# Mutations in a nanobody designed against ribosomal protein bS6

The starting design is a 113-residue nanobody (VHH) modelled against a sheet face of bS6, a protein of the bacterial small ribosomal subunit.

Target sequence: MKKYELMTIAKITLGEDGARALSNSIKDLISSTKGKVLNSDFWGKRKFAYEINHNQEGFYEVIDFEIEADAVATLKNQLNLQDGLVRYLISATK

Starting nanobody: DVQLVESGGGLVQPGGSLRLSCAASESISGFITMAWYRQGPGEQRELVAVIMVYVLTEYADSVKGRFTISRDNAKNMVYLLMSNLRPEDTAVYYCNRSRGGPWGQGTQVTVSS

Structure prediction before any mutation:
Amino acid sequence: MKKYELMTIAKITLGEDGARALSNSIKDLISSTKGKVLNSDFWGKRKFAYEINHNQEGFYEVIDFEIEADAVATLKNQLNLQDGLVRYLISATK
Amino acid sequence: DVQLVESGGGLVQPGGSLRLSCAASESISGFITMAWYRQGPGEQRELVAVIMVYVLTEYADSVKGRFTISRDNAKNMVYLLMSNLRPEDTAVYYCNRSRGGPWGQGTQVTVSS
Repeated sequence: MKKYELMTIAKITLGEDGARALSNSIKDLISSTKGKVLNSDFWGKRKFAYEINHNQEGFYEVIDFEIEADAVATLKNQLNLQDGLVRYLISATK
Repeated sequence: DVQLVESGGGLVQPGGSLRLSCAASESISGFITMAWYRQGPGEQRELVAVIMVYVLTEYADSVKGRFTISRDNAKNMVYLLMSNLRPEDTAVYYCNRSRGGPWGQGTQVTVSS
């Protein structure tokens, strides 16, 4: 298994409870792709400009996890189907 | 495989300031988080400050308002600006992108009159 960081941004319209429910669904997706959640830090509501002409307000979270490198594409496909997920980033850490 | 080298520590009087530096052997522009940790004598290593992407930061309660974490992706550097230092800030300071290591040698900060 290889280690990754996942940053997620949940829709502000979900509210905190909805964002936490989405967070749990995402952790379940990691497990269902045979990954293991190592840690998660829920940062709550934030607004961050990370691209020119774009601001992303939403609920931010960072999840540390392990997964087989060849399963990352499957995980990304599942994340792309999550309606409440505005954006995510995945970065290998090890 | 990323090597992180801490520097900038030293002996300083209470109320003083130091700027710690963390030089990375590889590009950090793709790293989601970078953090500073510290370990005092006989203590567990503890998180001091974390920066997500460029600007989202969080700090341990004991250092809020006194410490500032920043990163310069172009220089592959992470910094910790420490001000109004106290004796309890005495520790070896480490930078890392993950909670699990590997850890460098760190840089010693000693706050003593």

Numbering is sequential along each chain, not by an antibody scheme. All structures and binding effects are computed and await experimental confirmation.

The binder's CDR1 lies against target Glu5 to Met7 and Leu89 to Ser91. CDR2 covers an aromatic patch formed by target Trp43, Phe48 and Tyr60, while CDR3 pairs arginines with target Glu5 and Asp41. Each mutant is compared with its parent, the best design up to that point.

## Tyrosine 54 to isoleucine, leucine 56 to tyrosine

The predicted verdict on this CDR2 pair is a loss. In the parent, both residues pack against target Phe48, and Leu56 also meets Trp43, Arg46 and Tyr60. A tyrosine may crowd that site, but the mutant has no reliable pose to test the idea.

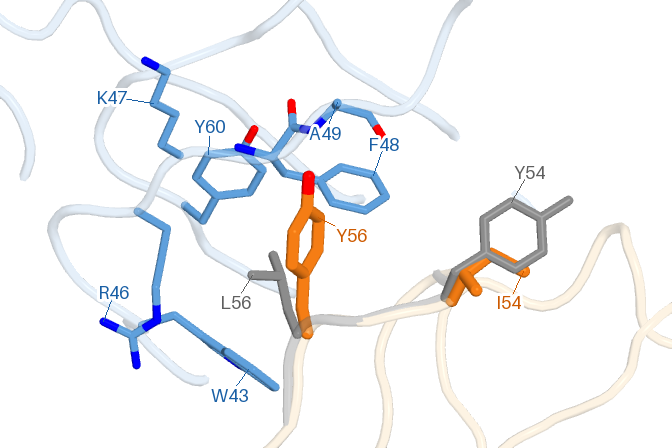
Tyrosine 54 to isoleucine and leucine 56 to tyrosine, overlaid on the parent pose near target Trp43, Phe48 and Tyr60, with old side chains gray, new ones orange and target residues blue. Here and below, any dashes link polar atoms that lie close in one sampled model; a bond that most other predictions lack is treated as absent in the text.

## Glycine 30 to valine, tyrosine 54 to methionine, leucine 56 to phenylalanine

Computed affinity decreases with these mutations. Gly30, in CDR1, makes a backbone hydrogen bond to target Ser91, which a less flexible valine could disturb. Position 56 again receives a ring, but without a dependable pose the causes remain unresolved.

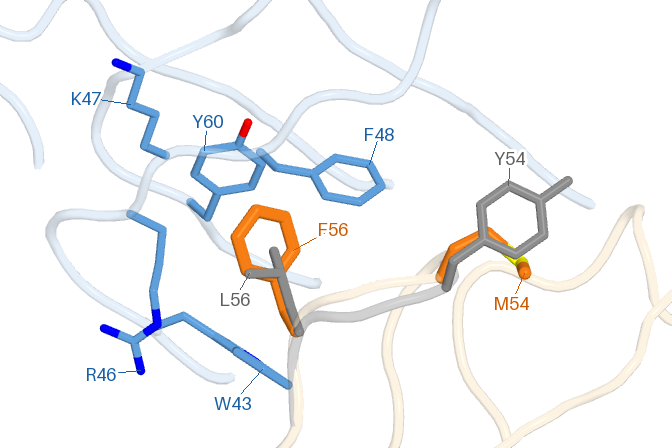
Tyrosine 54 to methionine and leucine 56 to phenylalanine, overlaid on the parent pose near target Trp43 and Phe48.

## Isoleucine 32 to tyrosine

In our computational screen, this CDR1 mutation is predicted to weaken binding greatly. Ile32 nestles among target Glu5, Leu6, Met7, Leu89, Ile90 and Ser91. The mutant cannot be placed with confidence, suggesting that a long aromatic side chain fits this snug site poorly.

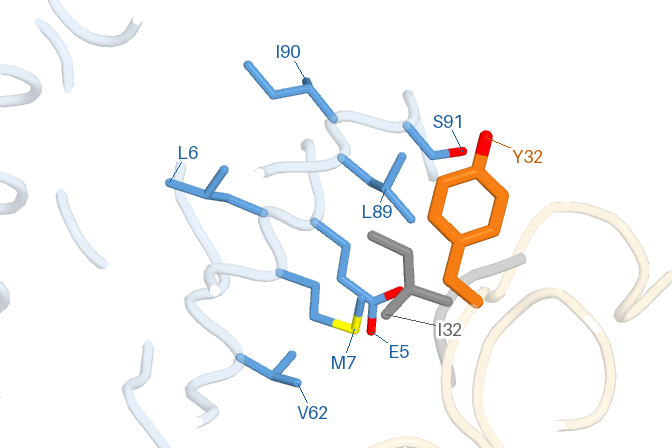
Isoleucine 32 to tyrosine among target Glu5, Met7, Leu89 and Ser91.

## Arginine 97 to leucine

With this CDR3 mutation, the complex is expected to form much less readily. Arg97 makes a salt bridge with target Glu5 and hydrogen bonds to Ser91 and the Ala92 backbone. A leucine side chain can supply none of these, and no clear pose emerges.

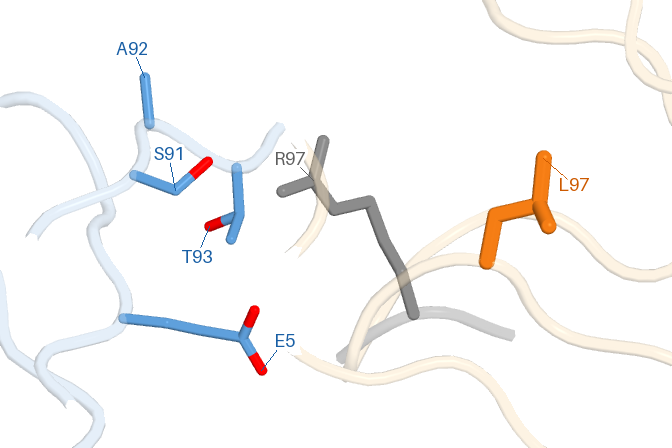
Arginine 97 to leucine beside target Glu5, Ser91 and Ala92.

## Valine 50 to phenylalanine

This CDR2 mutation produces looser predicted binding. Val50 rests on target Trp43, perhaps with too little room for a second ring, although the mutant's placement is uncertain.

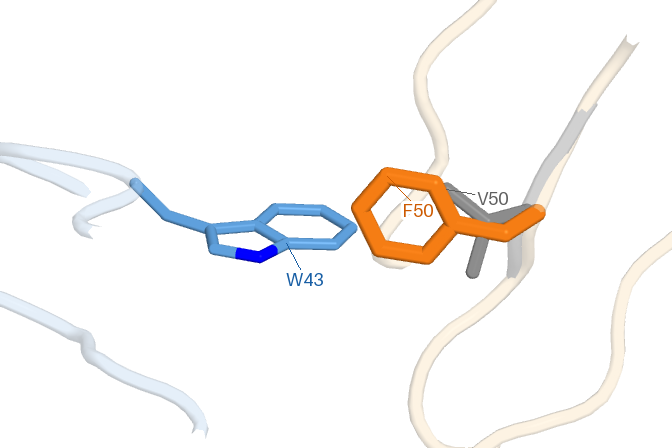
Valine 50 to phenylalanine, overlaid on the parent pose at target Trp43.

## Arginine 97 to glutamine

Predicted affinity for this mutant goes down, and its pose is unresolved. Glutamine can donate hydrogen bonds but is shorter and neutral. Together with the leucine result, this suggests that arginine's reach and charge matter opposite target Glu5.

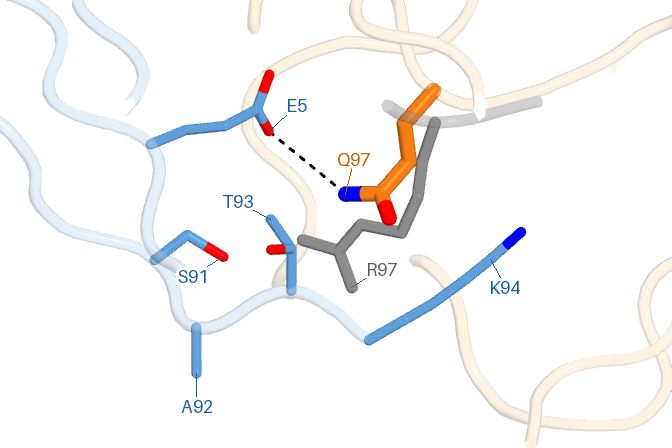
Arginine 97 to glutamine near target Glu5, Ser91 and Thr93.

## Phenylalanine 31 to asparagine, tyrosine 54 to tryptophan, threonine 57 to leucine

The computed verdict is a large loss. Phe31 (CDR1) only grazes target Ser91, and Thr57 (CDR2) only grazes Trp43, while Tyr54 leans on Phe48. These modest contacts do not explain the drop, and the mutant offers no trustworthy pose.

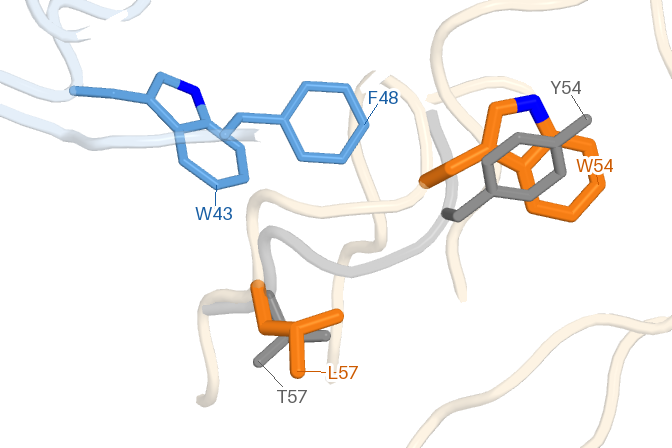
Tyrosine 54 to tryptophan and threonine 57 to leucine, overlaid on the parent pose near target Trp43 and Phe48.

## Threonine 33 to valine

Modelled affinity is roughly maintained after this CDR1 mutation. Valine lacks the hydroxyl for a hydrogen bond to target Glu5, but keeps contact with Val62 and adds Trp43. The pose shifts, and the binder's Ile32 backbone now bonds to Glu5, possibly compensating. The mutation is not carried forward.

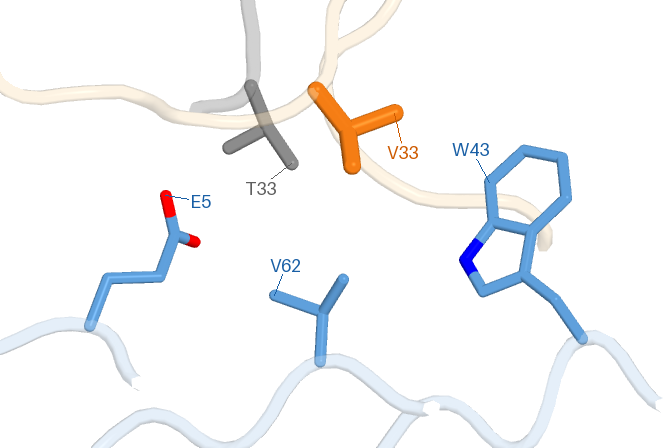
Threonine 33 to valine among target Glu5, Trp43 and Val62.

## Glycine 30 to serine, isoleucine 32 to leucine, threonine 57 to valine

Our screen predicts much weaker binding for this mutant, with no settled pose. Leucine branches differently from isoleucine and may fit poorly by target Met7 and Leu89. Serine could also upset the backbone bond to target Ser91, and valine's effect cannot be separated from either.

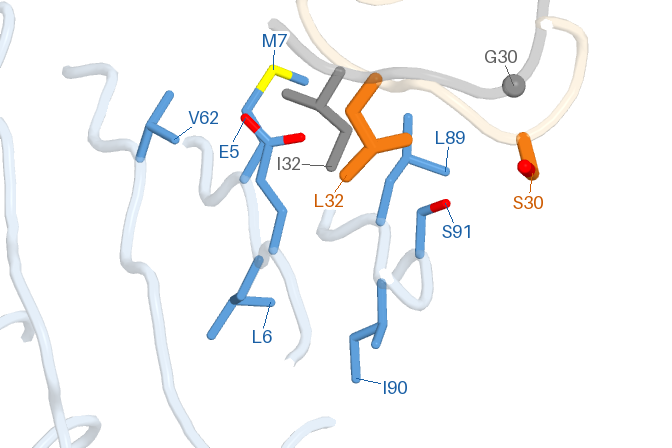
Isoleucine 32 to leucine and glycine 30 to serine near target Met7, Leu89 and Ser91.

## Threonine 33 to valine, arginine 97 to leucine

With both mutations, the complex is predicted to form less readily. They remove two polar partners of target Glu5 and leave the pose uncertain. Since Val33 alone is tolerated, losing Arg97 is the likelier cause.

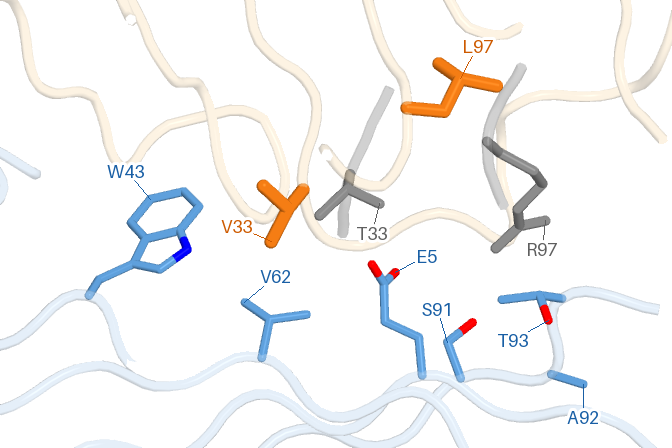
Threonine 33 to valine and arginine 97 to leucine around target Glu5, Val62 and Ser91.

## Tyrosine 54 to phenylalanine, leucine 56 to arginine, glutamate 58 to proline

These CDR2 mutations yield looser computed binding and no credible pose. Arginine brings a positive charge to a site bordering target Arg46, while proline removes Glu58's salt bridge to that residue and constrains the backbone. Either could contribute.

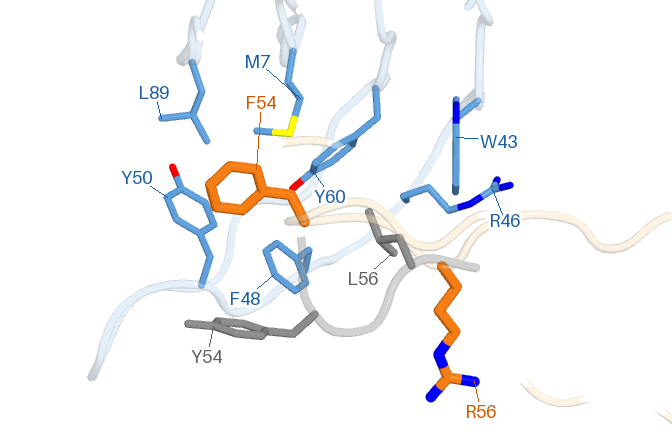
Tyrosine 54 to phenylalanine and leucine 56 to arginine, overlaid on the parent pose near target Arg46 and Phe48.

## Glutamate 58 to phenylalanine

Predicted affinity goes up for this mutant, which becomes the parent. Glu58 touches target Trp43 and pairs with Arg46, whereas Phe58 packs against Arg46 and Phe48. A ring beside an arginine and another aromatic residue plausibly outweighs the lost salt bridge. The pose also shifts: binder framework residue Leu47 reaches target Trp43, and the Ile32 backbone bonds to target Glu5, although some packing elsewhere is lost.

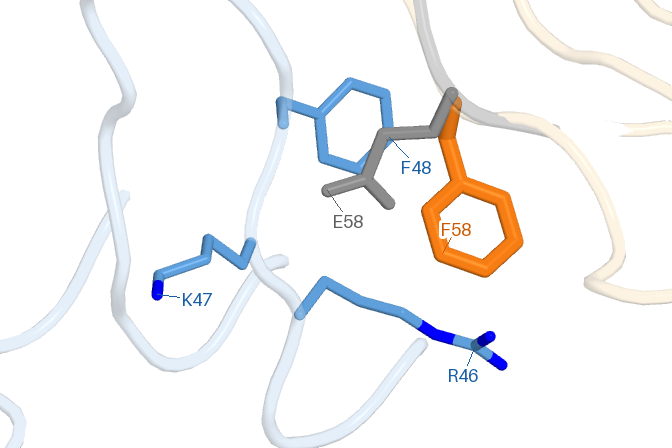
Glutamate 58 to phenylalanine at target Arg46 and Phe48, with the old binder overlaid on the new pose.

## Phenylalanine 31 to leucine, serine 98 to glutamate

This pair is judged a loss in predicted affinity. Leu31 preserves the parent's contact with target Thr93. In CDR3, Ser98 merely brushes target Asn39 and Asp41; Glu98 hydrogen-bonds to Asn39 but approaches the like-charged Asp64. That repulsion may contribute, as may the loss of binder Thr33's bonds to target Glu5.

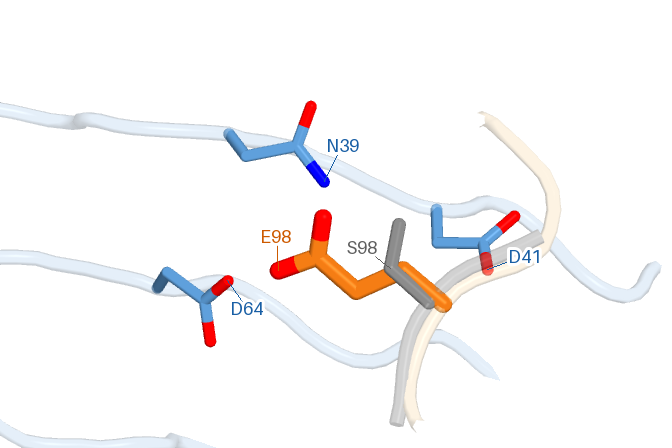
Serine 98 to glutamate near target Asn39, Asp41 and Asp64.

## Serine 98 to proline

Computed affinity decreases after this mutation. Pro98 gains packing on target Trp43, and binder Arg99 no longer lies near the like-charged target Arg46. Both changes look favorable, so the contacts leave the result unexplained; proline may strain the loop.

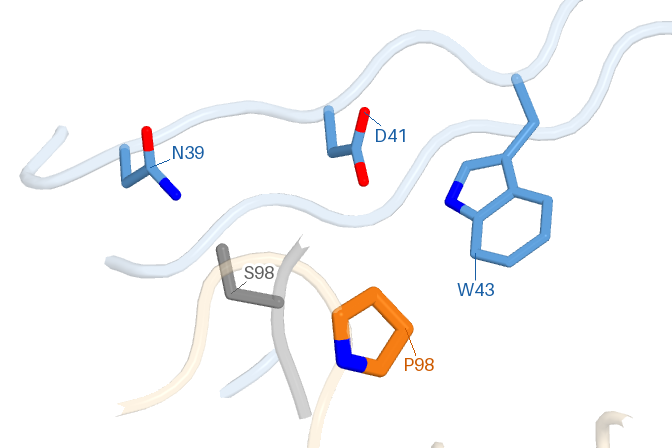
Serine 98 to proline near target Asp41 and Trp43.

## Isoleucine 32 to serine, methionine 52 to threonine

The screen predicts that these mutations weaken binding sharply. Ile32 and CDR2's Met52 both pack on target Met7, and Met52 also reaches Phe48 and Tyr60. Small polar replacements probably leave this hydrophobic surface poorly covered, though no firm pose is obtained.

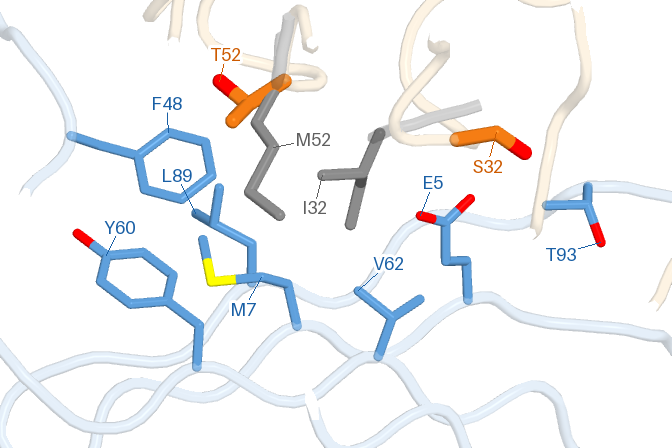
Isoleucine 32 to serine and methionine 52 to threonine, overlaid on the parent pose near target Met7, Phe48 and Leu89.

## Isoleucine 32 to valine, phenylalanine 58 to aspartate, serine 98 to tyrosine

With these mutations, the complex is expected to form less readily. In a shifted pose, the shorter Val32 loses target Met7 and Ile90, and Asp58 regains a salt bridge to target Arg46 but leaves Phe48. Tyr98 hydrogen-bonds to target Asp41 and touches Val62, apparently too little to offset the lost packing.

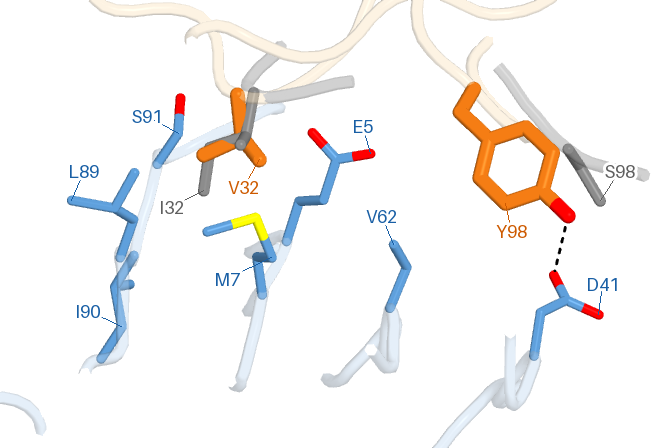
Isoleucine 32 to valine and serine 98 to tyrosine near target Met7, Asp41 and Val62.

## Tyrosine 54 to glutamate, serine 98 to lysine

Together these produce much tighter predicted binding, and both pass into the new parent. Position 54 has no stable target contact before or after, whereas Lys98 forms a salt bridge with target Asp64. Binder Ile32 also gains packing on target Leu6 and Val62, while Thr33 loses its bonds to Glu5. Charge pairing is a plausible explanation, consistent with the Glu98 mutant, but neither mutation is tested alone.

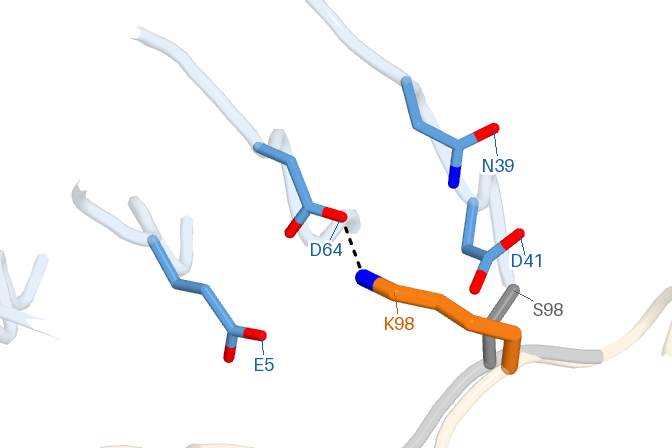
Serine 98 to lysine near target Asn39, Asp41 and Asp64.

## Glutamate 26 to aspartate, methionine 52 to tryptophan, lysine 98 to histidine

Predicted affinity goes down steeply. Asp26, in CDR1, loses a marginal contact with target Lys94, and the bulky Trp52 keeps most of methionine's partners but not target Tyr60. His98 replaces the salt bridge to target Asp64 with a hydrogen bond. Histidine is mostly neutral, so lost charge may matter, alongside altered packing.

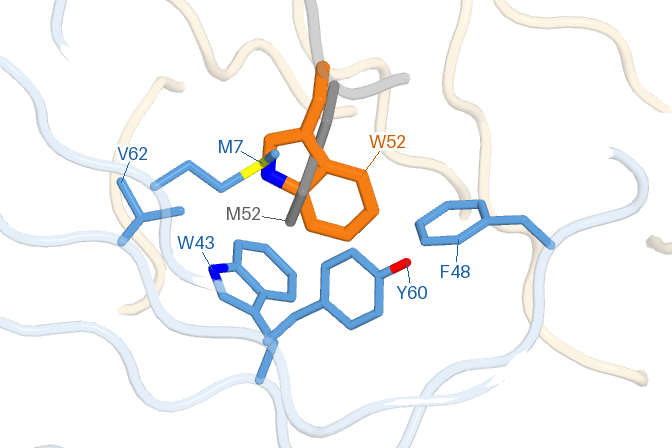
Methionine 52 to tryptophan among target Met7, Trp43, Phe48 and Tyr60.

## Phenylalanine 31 to methionine, phenylalanine 58 to tyrosine, arginine 99 to glutamine

The predicted verdict is a gain, and all three mutations are kept. Met31 leaves target Thr93 and scarcely reaches Glu5. Tyr58 retains the ring's packing and adds a hydrogen bond to target Arg46. In CDR3, Gln99 preserves arginine's contacts with target Asp41, Phe42 and Trp43, adds a hydrogen bond to Asp41 and removes a positive charge near Arg46. Either of the last two mutations could underlie the gain.

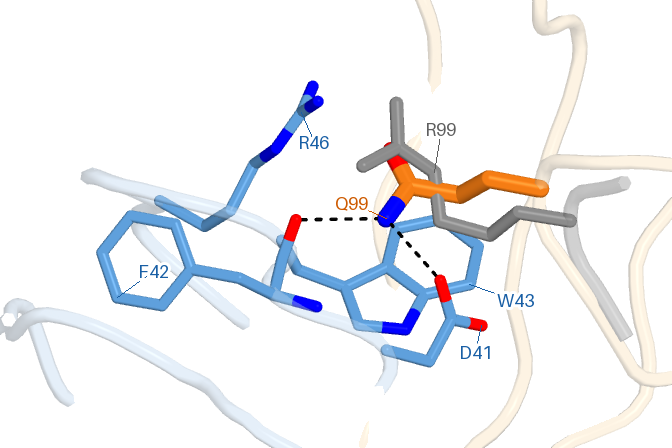
Arginine 99 to glutamine beside target Asp41, Phe42, Trp43 and Arg46.

## Final design and target preferences

The best design carries Met31, Glu54, Tyr58, Lys98 and Gln99. Its interface is modelled with confidence, and it is predicted to bind far better than the starting nanobody.

Final nanobody: DVQLVESGGGLVQPGGSLRLSCAASESISGMITMAWYRQGPGEQRELVAVIMVEVLTYYADSVKGRFTISRDNAKNMVYLLMSNLRPEDTAVYYCNRKQGGPWGQGTQVTVSS

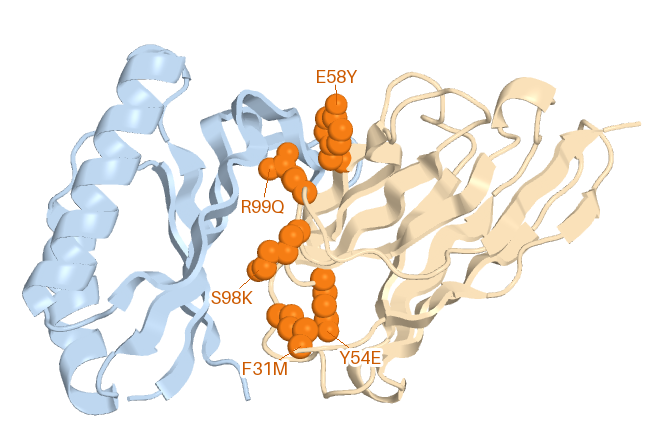
The final complex, with the target pale blue, the binder pale orange and side chains that differ from the start as orange spheres.

The predictions favor medium-sized hydrophobic side chains over the target's nonpolar surface: Ile32 at target Met7 and Leu89, and Val50, Met52 and Leu56 across the patch formed by target Met7, Trp43 and Phe48. At binder position 58, they favor an aromatic ring against target Arg46 and Phe48.

The target's acidic residues appear to need specific partners: Arg97 for Glu5, Lys98 for Asp64, and a neutral hydrogen-bonding Gln99 for Asp41, where Arg46 lies nearby. The last two preferences rest on combined mutations.

The clearest predicted penalties come from replacing Arg97 or placing larger rings at binder positions 32 and 50, with proline at 98 also disfavored. Combined mutants further caution against shrinking Ile32, replacing Met52 or Leu56, and putting an acidic side chain beside target Asp64.